A nanobody against ribosomal silencing factor RsfS

A tryptophan on one strand of the target, the Bacteroidota ribosomal silencing factor RsfS, marks a site that mixes nonpolar side chains with charged ones. Every structure and outcome described here comes from computation, and none has been checked in the laboratory.

Target sequence: MQEQSLLEAVIKGLQDKKASHINQLDLRELEHRIADYFIIAEAESKIQVRAIAQGVEDFALRMSKEKPYRTEGFENAEWIIVDFINIVVHIFQREARMHYQLEQLWGDAISTPIPD

Starting nanobody: QVQLVESGGGSVQAGGSLRLSCAASGNTSSIKSMGWFRQGPGKEREGVASIITSDGTTYYTDSVKGRFTISQDNAKNTIYLQMNSLKPEDTAMYFCAGTNRYAGRFLAPPFWGYWGRGTQVTVSS

Computed backbone of the complex, before any changes:
Amino acid sequence: MQEQSLLEAVIKGLQDKKASHINQLDLRELEHRIADYFIIAEAESKIQVRAIAQGVEDFALRMSKEKPYRTEGFENAEWIIVDFINIVVHIFQREARMHYQLEQLWGDAISTPIPD
Amino acid sequence: QVQLVESGGGSVQAGGSLRLSCAASGNTSSIKSMGWFRQGPGKEREGVASIITSDGTTYYTDSVKGRFTISQDNAKNTIYLQMNSLKPEDTAMYFCAGTNRYAGRFLAPPFWGYWGRGTQVTVSS
């Protein structure tokens, strides 16, 4: 698997679709890690959240030839999870991001803000 | 496919105890975490406890720490939830859940892929 290539593709998909406050959590040093990376971003509306998720999937396919293992929450679009197993992309409406606070839950991960 | 079957629910008075069981069957070799969730009347489904099946590491939500204990019997592909000092607030449908990931502290329902039908726990004052 080309993990770095997929990571780049995911980030480019988020940026292309104008996701906001993109943050990378590096989980690789954690015991019993759930993935190698979480990529977390937000948008203001459900329509934007869906468009971003589609963009991430499109870029992952075109740039890395990767399809997600699963995508959850697409219809409701308050929180869409695009799960590539070692990389998990979390795309939130802003209110849902403030509610779940994943960065706080994984405060022991290495956090790297990504330019929009 | 994985099937999860809960048992052990029922009615008790406050201060009492119950022990829930969840037997997993099917393609269970890929399951890395199992756990218990609950949904009270008019509330969202919330995580209660989880266990990493390979080494028995456990996680608990704050409201049950010291009262509930999750455990496992790997030979039977079964987890348990021992619930002591039960309160009326513990009244809920309790669901067994599983995932192919090391979910541990991540007790958010969307991340968990396998679910049982639930078993009702009712605690009267």
């Amino acid at each position: 698997m080309q993990e770095q290539s997929l990571l780049e593709a995911v980030i480019k998909g988020l940026q292309d679709k104008k996701a906001s406050h993109i943050n990378q959590l590096d989980l690789r040093e954690l015991e019993h890690r759930i993935a190698d990376y979480f990529i977390i971003a937000e948008a203001e509306s459900k329509i934007q959240v869906r468009a971003i998720a589609q963009g991430v999937e499109d870029f992952a396919l075109r740039m890395s030839k990767e399809k997600p293992y699963r995508t959850e929450g697409f219809e409701n679009a308050e929180w869409i999870i695009v799960d590539f197993i070692n990389i998990v992309v979390h795309i939130f409406q802003r209110e849902a991001r403030m509610h779940y606070q994943l960065e706080q839950l994984w405060g022991d991960a290495i956090s790297t803000p990504i330019p929009d | 496919q994985v099937q999860l079957v809960e048992s052990g629910g029922g009615s008790v008075q406050a201060g009492g105890s119950l022990r829930l069981s969840c037997a997993a069957s099917g393609n269970t070799s890929s399951i890395k975490s199992m756990g218990w969730f609950r949904q009270g009347p008019g509330k969202e489904r919330e995580g209660v406890a989880s266990i990493i099946t390979s080494d028995g590491t456990t996680y608990y939500t704050d409201s049950v720490k010291g009262r509930f204990t999750i455990s496992q019997d790997n030979a039977k592909n079964t987890i348990y939830l021992q619930m002591n000092s039960l309160k009326p607030e513990d009244t809920a449908m309790y669901f067994c859940a599983g995932t192919n990931r090391y979910a541990g502290r991540f007790l958010a329902p969307p991340f968990w892929g396998y679910w049982g039908r639930g078993t009702q726990v009712t605690v009267s004052s």

Residues are numbered sequentially along each chain, without an antibody numbering scheme. The binder meets the target through its CDR2 and CDR3 loops. Each trial alters the parent sequence, meaning the best binder found so far.

Trial 1. F111Y adds a hydroxyl to a CDR3 ring that rests against the target's Ile34 and Val88. Predicted affinity falls sharply, and the parent sequence stays. No reliable binding arrangement emerges for the variant. A plausible cause is that the hydroxyl gives up water without finding a partner among these nonpolar side chains.

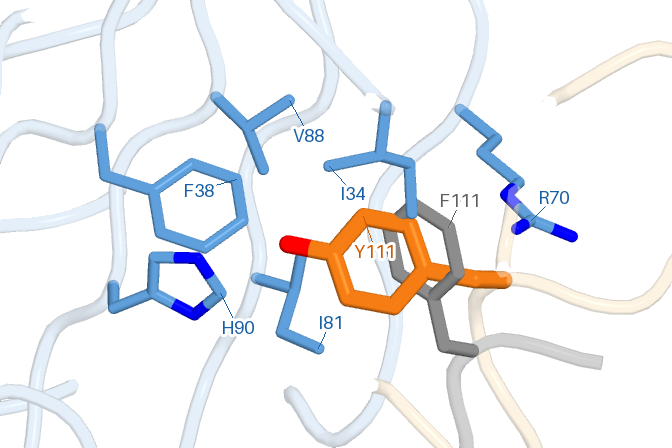
F111Y near target Ile34, Phe38, Ile81 and Val88, with the old side chain gray, the new one orange and target residues blue. Each close-up shows one of several predicted models, with close polar atoms joined by dashes; only those that persist from model to model count as bonds in the text.

Trial 2. N100Y/F106N changes two CDR3 residues. Asn100 has no consistent contact, while Phe106 nestles among the target's Ile34, Phe38, Trp79, His90, Leu102 and Trp106. The pair underperforms in silico and is dropped. Binder Tyr100 now lies against target Tyr69 and Ile85 and hydrogen-bonds to Asp83, and binder Phe111 reaches target Phe38. Binder Asn106, however, keeps only Ile34 and Trp106. Putting a small amide in this hydrophobic pocket probably costs more than the new contacts return, although the two effects cannot be separated.

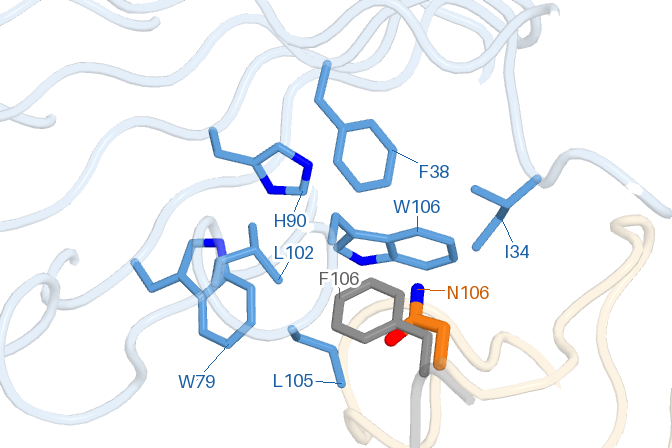
F106N among target Ile34, Phe38, Trp79, His90, Leu102 and Trp106.

Trial 3. T99V swaps a hydroxyl for a methyl group at a CDR3 position with no regular target partner. The substitution is predicted to stabilize the complex and joins the parent sequence. Val99 has no regular partner either, so contacts do not explain the gain. An effect on the loop's own shape is possible.

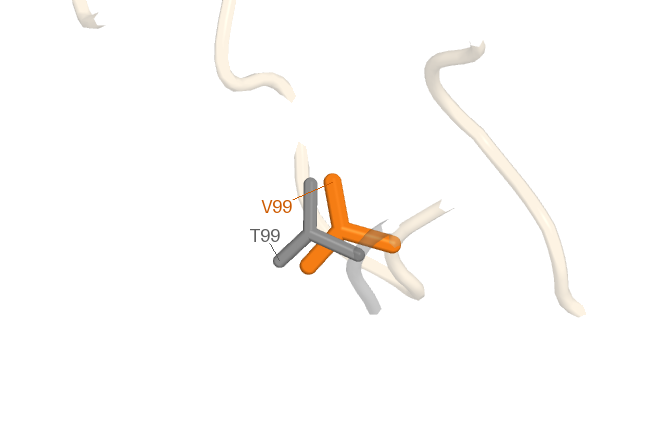
T99V, with no target residue near enough to draw.

Trial 4. D55Y/Y102N alters two binder residues beside the target's His32. Asp55 in CDR2 hydrogen-bonds to it, and Tyr102 in CDR3 leans against it. The modelled interaction gets stronger, and both substitutions are carried forward. Tyr55 now packs against His32, Asn102 only grazes the target's His32, Arg33 and Ile34, and binder Pro110 gains contact with target Trp79. The histidine may be better served by a ring from CDR2, but neither substitution can claim the gain alone.

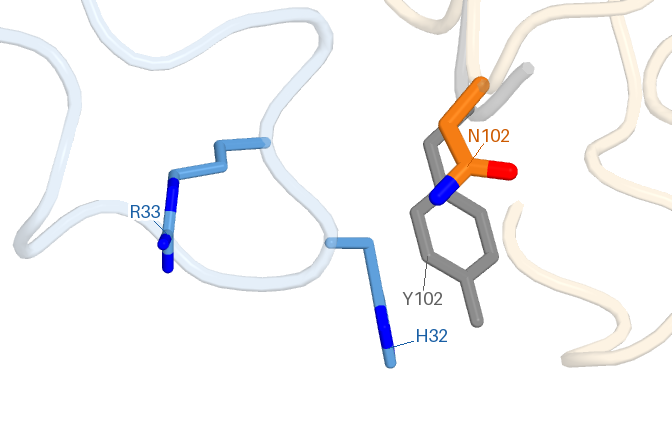
Y102N beside target His32 and Arg33.

Trial 5. F111Y returns in the updated parent sequence, where Phe111 touches the target's Ile34 and Ile81 and hydrogen-bonds through its backbone to Arg70. The variant underperforms badly in silico and is discarded. Tyr111 keeps all of those contacts, so they do not account for the loss. An unsatisfied hydroxyl remains a reasonable guess.

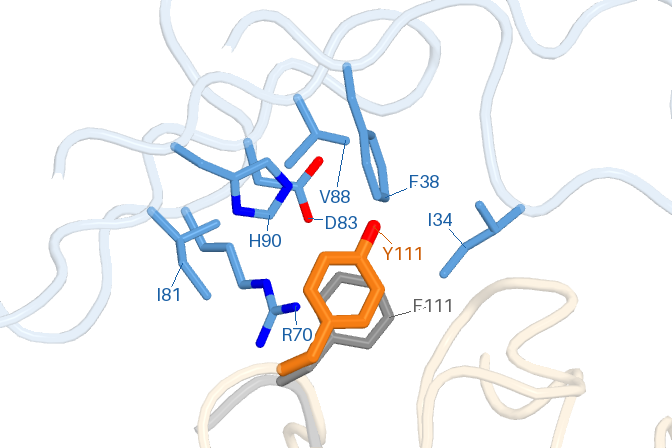
F111Y with target Ile34, Arg70, Ile81, Asp83 and Val88.

Trial 6. R105N/F106A shortens two neighbors in CDR3. Arg105 forms a salt bridge with the target's Asp108, hydrogen-bonds to the Leu105 backbone and lies along Leu105 and Trp106. Phe106 occupies the pocket described in trial 2. The change is predicted to destabilize the complex severely and is not kept. The variant cannot be placed on the target with confidence. Asparagine lacks arginine's charge and reach, and alanine would leave the pocket mostly empty, so either or both could be responsible.

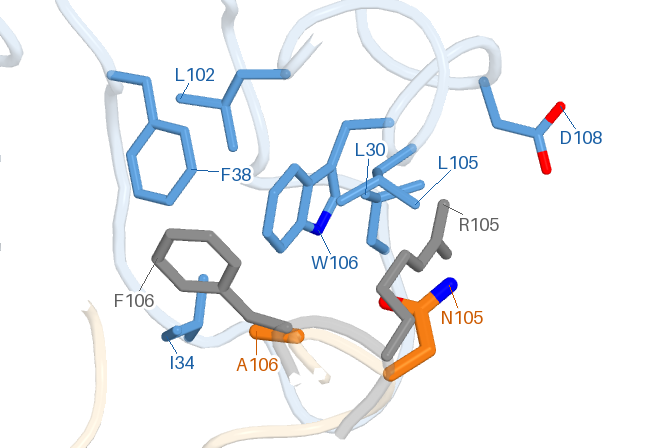
R105N/F106A near target Phe38, Leu102, Leu105, Trp106 and Asp108.

Trial 7. R101I puts a branched hydrocarbon in place of a CDR3 arginine. Arg101 makes a salt bridge with the target's Asp83 and meets Ile85 through both packing and a hydrogen bond to its backbone. Predicted affinity falls steeply, leaving the parent sequence unchanged. The model finds no dependable complex. Isoleucine might still offer packing, but its side chain can supply neither polar interaction.

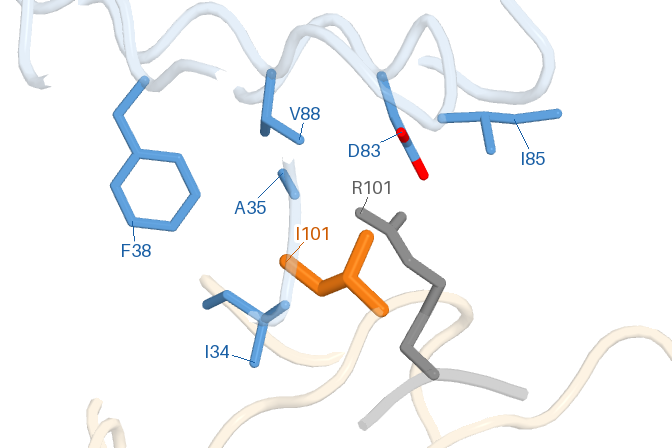
R101I near target Ile34, Asp83 and Ile85.

Trial 8. F111H places a smaller, more polar ring where binder Phe111 meets the target's Ile34 and Ile81. The modelled interaction gets much weaker, and phenylalanine stays. How this variant would dock is uncertain. Histidine's ring nitrogens probably suit the two isoleucines poorly.

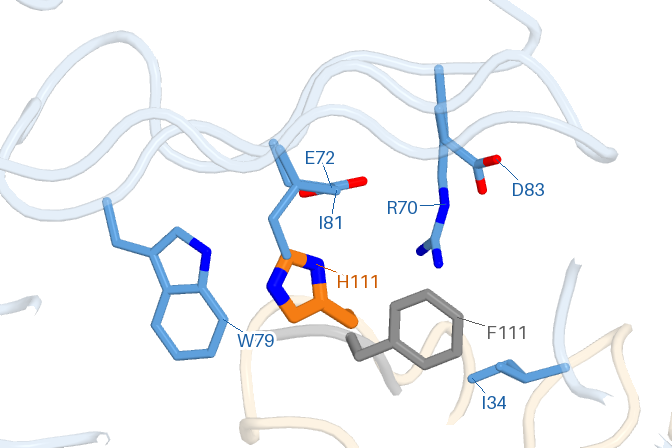
F111H laid onto the parent sequence's pose, with target Ile34, Arg70, Trp79 and Ile81.

Trial 9. R101Y offers an aromatic ring and a hydroxyl in place of the binder arginine that engages target Asp83 and Ile85. This variant is also set aside, underperforming by a wide margin in silico. It yields no trustworthy pose. Tyrosine can donate a hydrogen bond, but it apparently cannot stand in for a flexible, positively charged side chain.

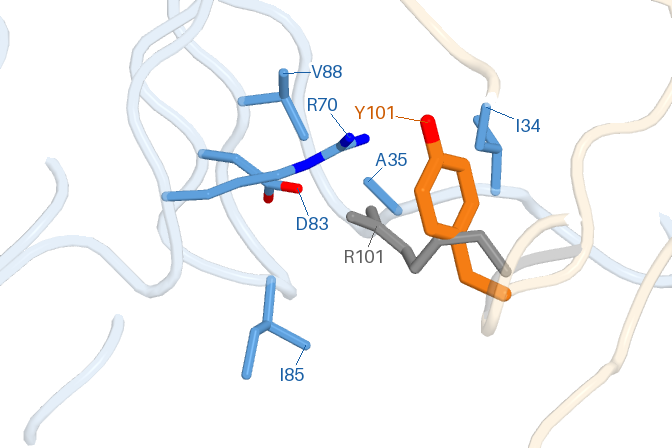
R101Y laid onto the parent sequence's pose, with target Ile34, Arg70, Asp83 and Ile85.

Trial 10. F111I keeps the binder nonpolar against the target's Ile34 and Ile81 but removes the ring. A large drop in predicted affinity follows, so the parent sequence stands. With no well-defined complex to inspect, the reason is tentative: hydrophobicity alone seems insufficient, and the position may need the reach and flat face of a large ring.

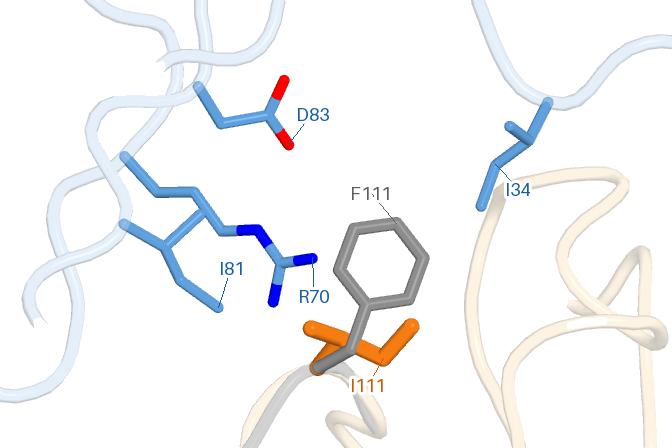
F111I laid onto the parent sequence's pose, with target Ile34, Arg70, Ile81 and Asp83.

Trial 11. Y55L replaces the CDR2 ring lying against the target's His32 with an aliphatic side chain. The modelled interaction gets weaker, and Tyr55 is retained. Leu55 still touches His32, so the partner is unchanged. Tyrosine may simply present a broader, flatter surface to the histidine.

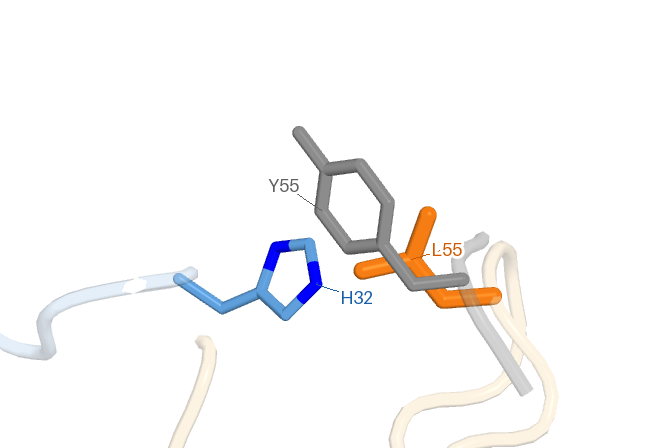
Y55L beside target His32.

Trial 12. P110R exchanges a CDR3 proline that sits against the target's Trp79 for a long, charged residue. It is predicted to destabilize the complex greatly and goes no further. The variant's placement is unresolved. Proline both restrains a backbone and packs well on aromatic rings, and arginine may forfeit both advantages.

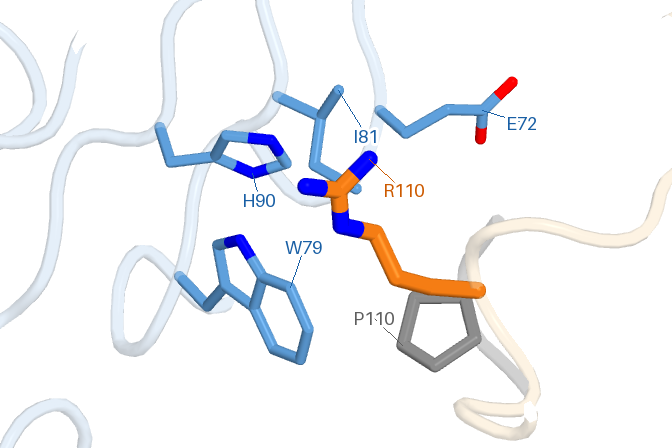
P110R laid onto the parent sequence's pose, with target Glu72, Trp79, Ile81 and His90.

Trial 13. N102F restores a ring at a CDR3 position that only brushes the target's His32, Arg33 and Ile34. Predicted affinity falls, and Asn102 remains. Phe102 makes the same glancing contacts, which leaves the loss unexplained. Perhaps the ring exposes nonpolar surface to water while gaining little packing.

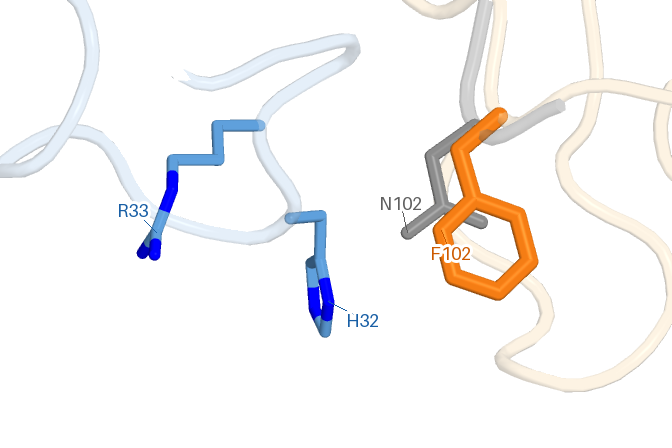
N102F beside target His32 and Arg33.

Trial 14. F111W enlarges the binder ring that contacts the target's Ile34 and Ile81. The variant outperforms the parent sequence in silico and replaces it. Trp111 preserves both contacts and the backbone hydrogen bond to Arg70, and it also reaches target Val88. The indole likely covers this patch more fully, providing the broad face that histidine and isoleucine lack without tyrosine's projecting hydroxyl.

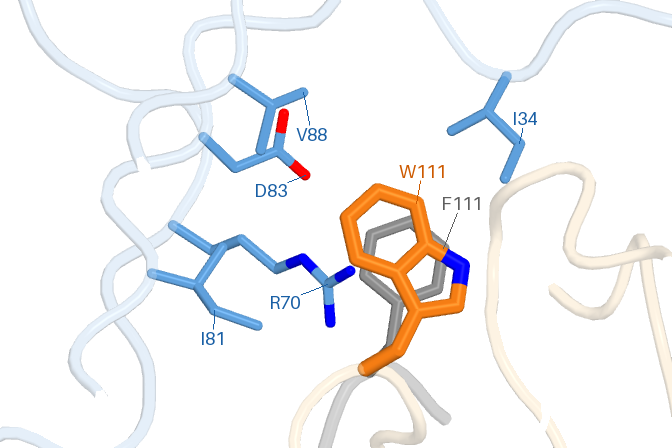
F111W with target Ile34, Arg70, Ile81 and Val88.

Trial 15. R101E reverses a charge in CDR3. In the current parent sequence, Arg101 pairs with the target's Asp83, packs against Ile85 and hydrogen-bonds to the Ile34 and Ile85 backbones, despite the like charge of Arg70 nearby. The modelled interaction gets far weaker, and arginine stays. No convincing pose is found. Like isoleucine and tyrosine, glutamate cannot form the salt bridge, and it would probably also repel Asp83.

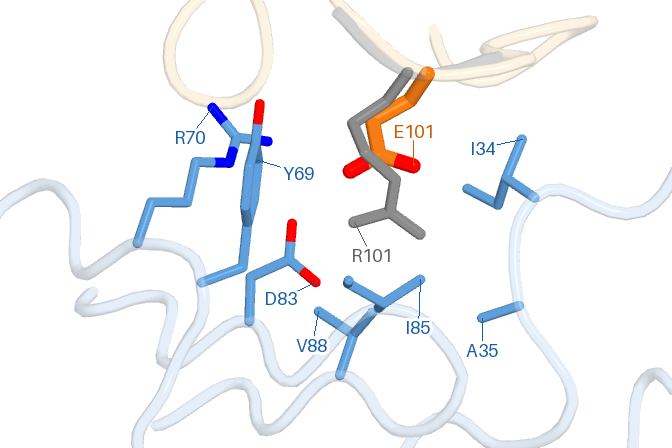
R101E near target Ile34, Arg70, Asp83 and Ile85.

The best design is the one from trial 14, carrying D55Y/T99V/Y102N/F111W. It far outperforms the starting nanobody in silico, and its interface is predicted with confidence.

Final nanobody: QVQLVESGGGSVQAGGSLRLSCAASGNTSSIKSMGWFRQGPGKEREGVASIITSYGTTYYTDSVKGRFTISQDNAKNTIYLQMNSLKPEDTAMYFCAGVNRNAGRFLAPPWWGYWGRGTQVTVSS

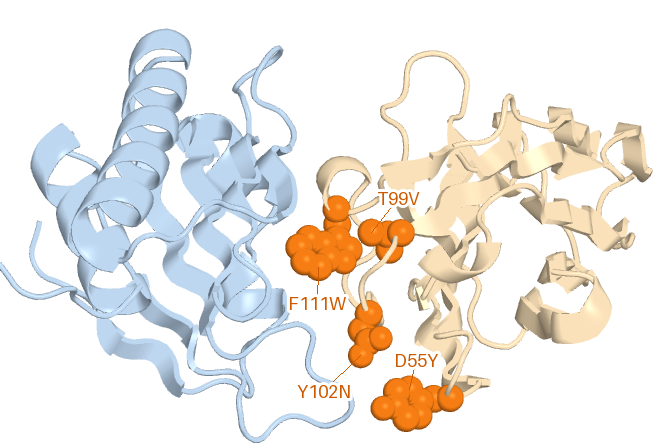
The final complex, with the target pale blue, the binder pale orange and the side chains that differ from the start as orange spheres.

The predictions favor a binder whose CDR3 covers the target's nonpolar surface with large rings. Binder position 111 does best with tryptophan against Ile34, Ile81 and Val88, and phenylalanine comes next. Binder Phe106 fills the pocket lined by Phe38, Trp79, Leu102 and Trp106, while binder Pro110 rests on Trp79. Two binder arginines supply the salt bridges, Arg101 to Asp83 and Arg105 to Asp108, though positions 105 and 106 are only ever changed in pairs of substitutions.

At the edge of the site, the models prefer tyrosine to leucine at binder position 55, against target His32. They also prefer asparagine to phenylalanine at binder position 102 and valine to threonine at 99. They disfavor tyrosine, histidine or isoleucine at 111, arginine at 110, every tested replacement of Arg101, and combinations that shrink Phe106.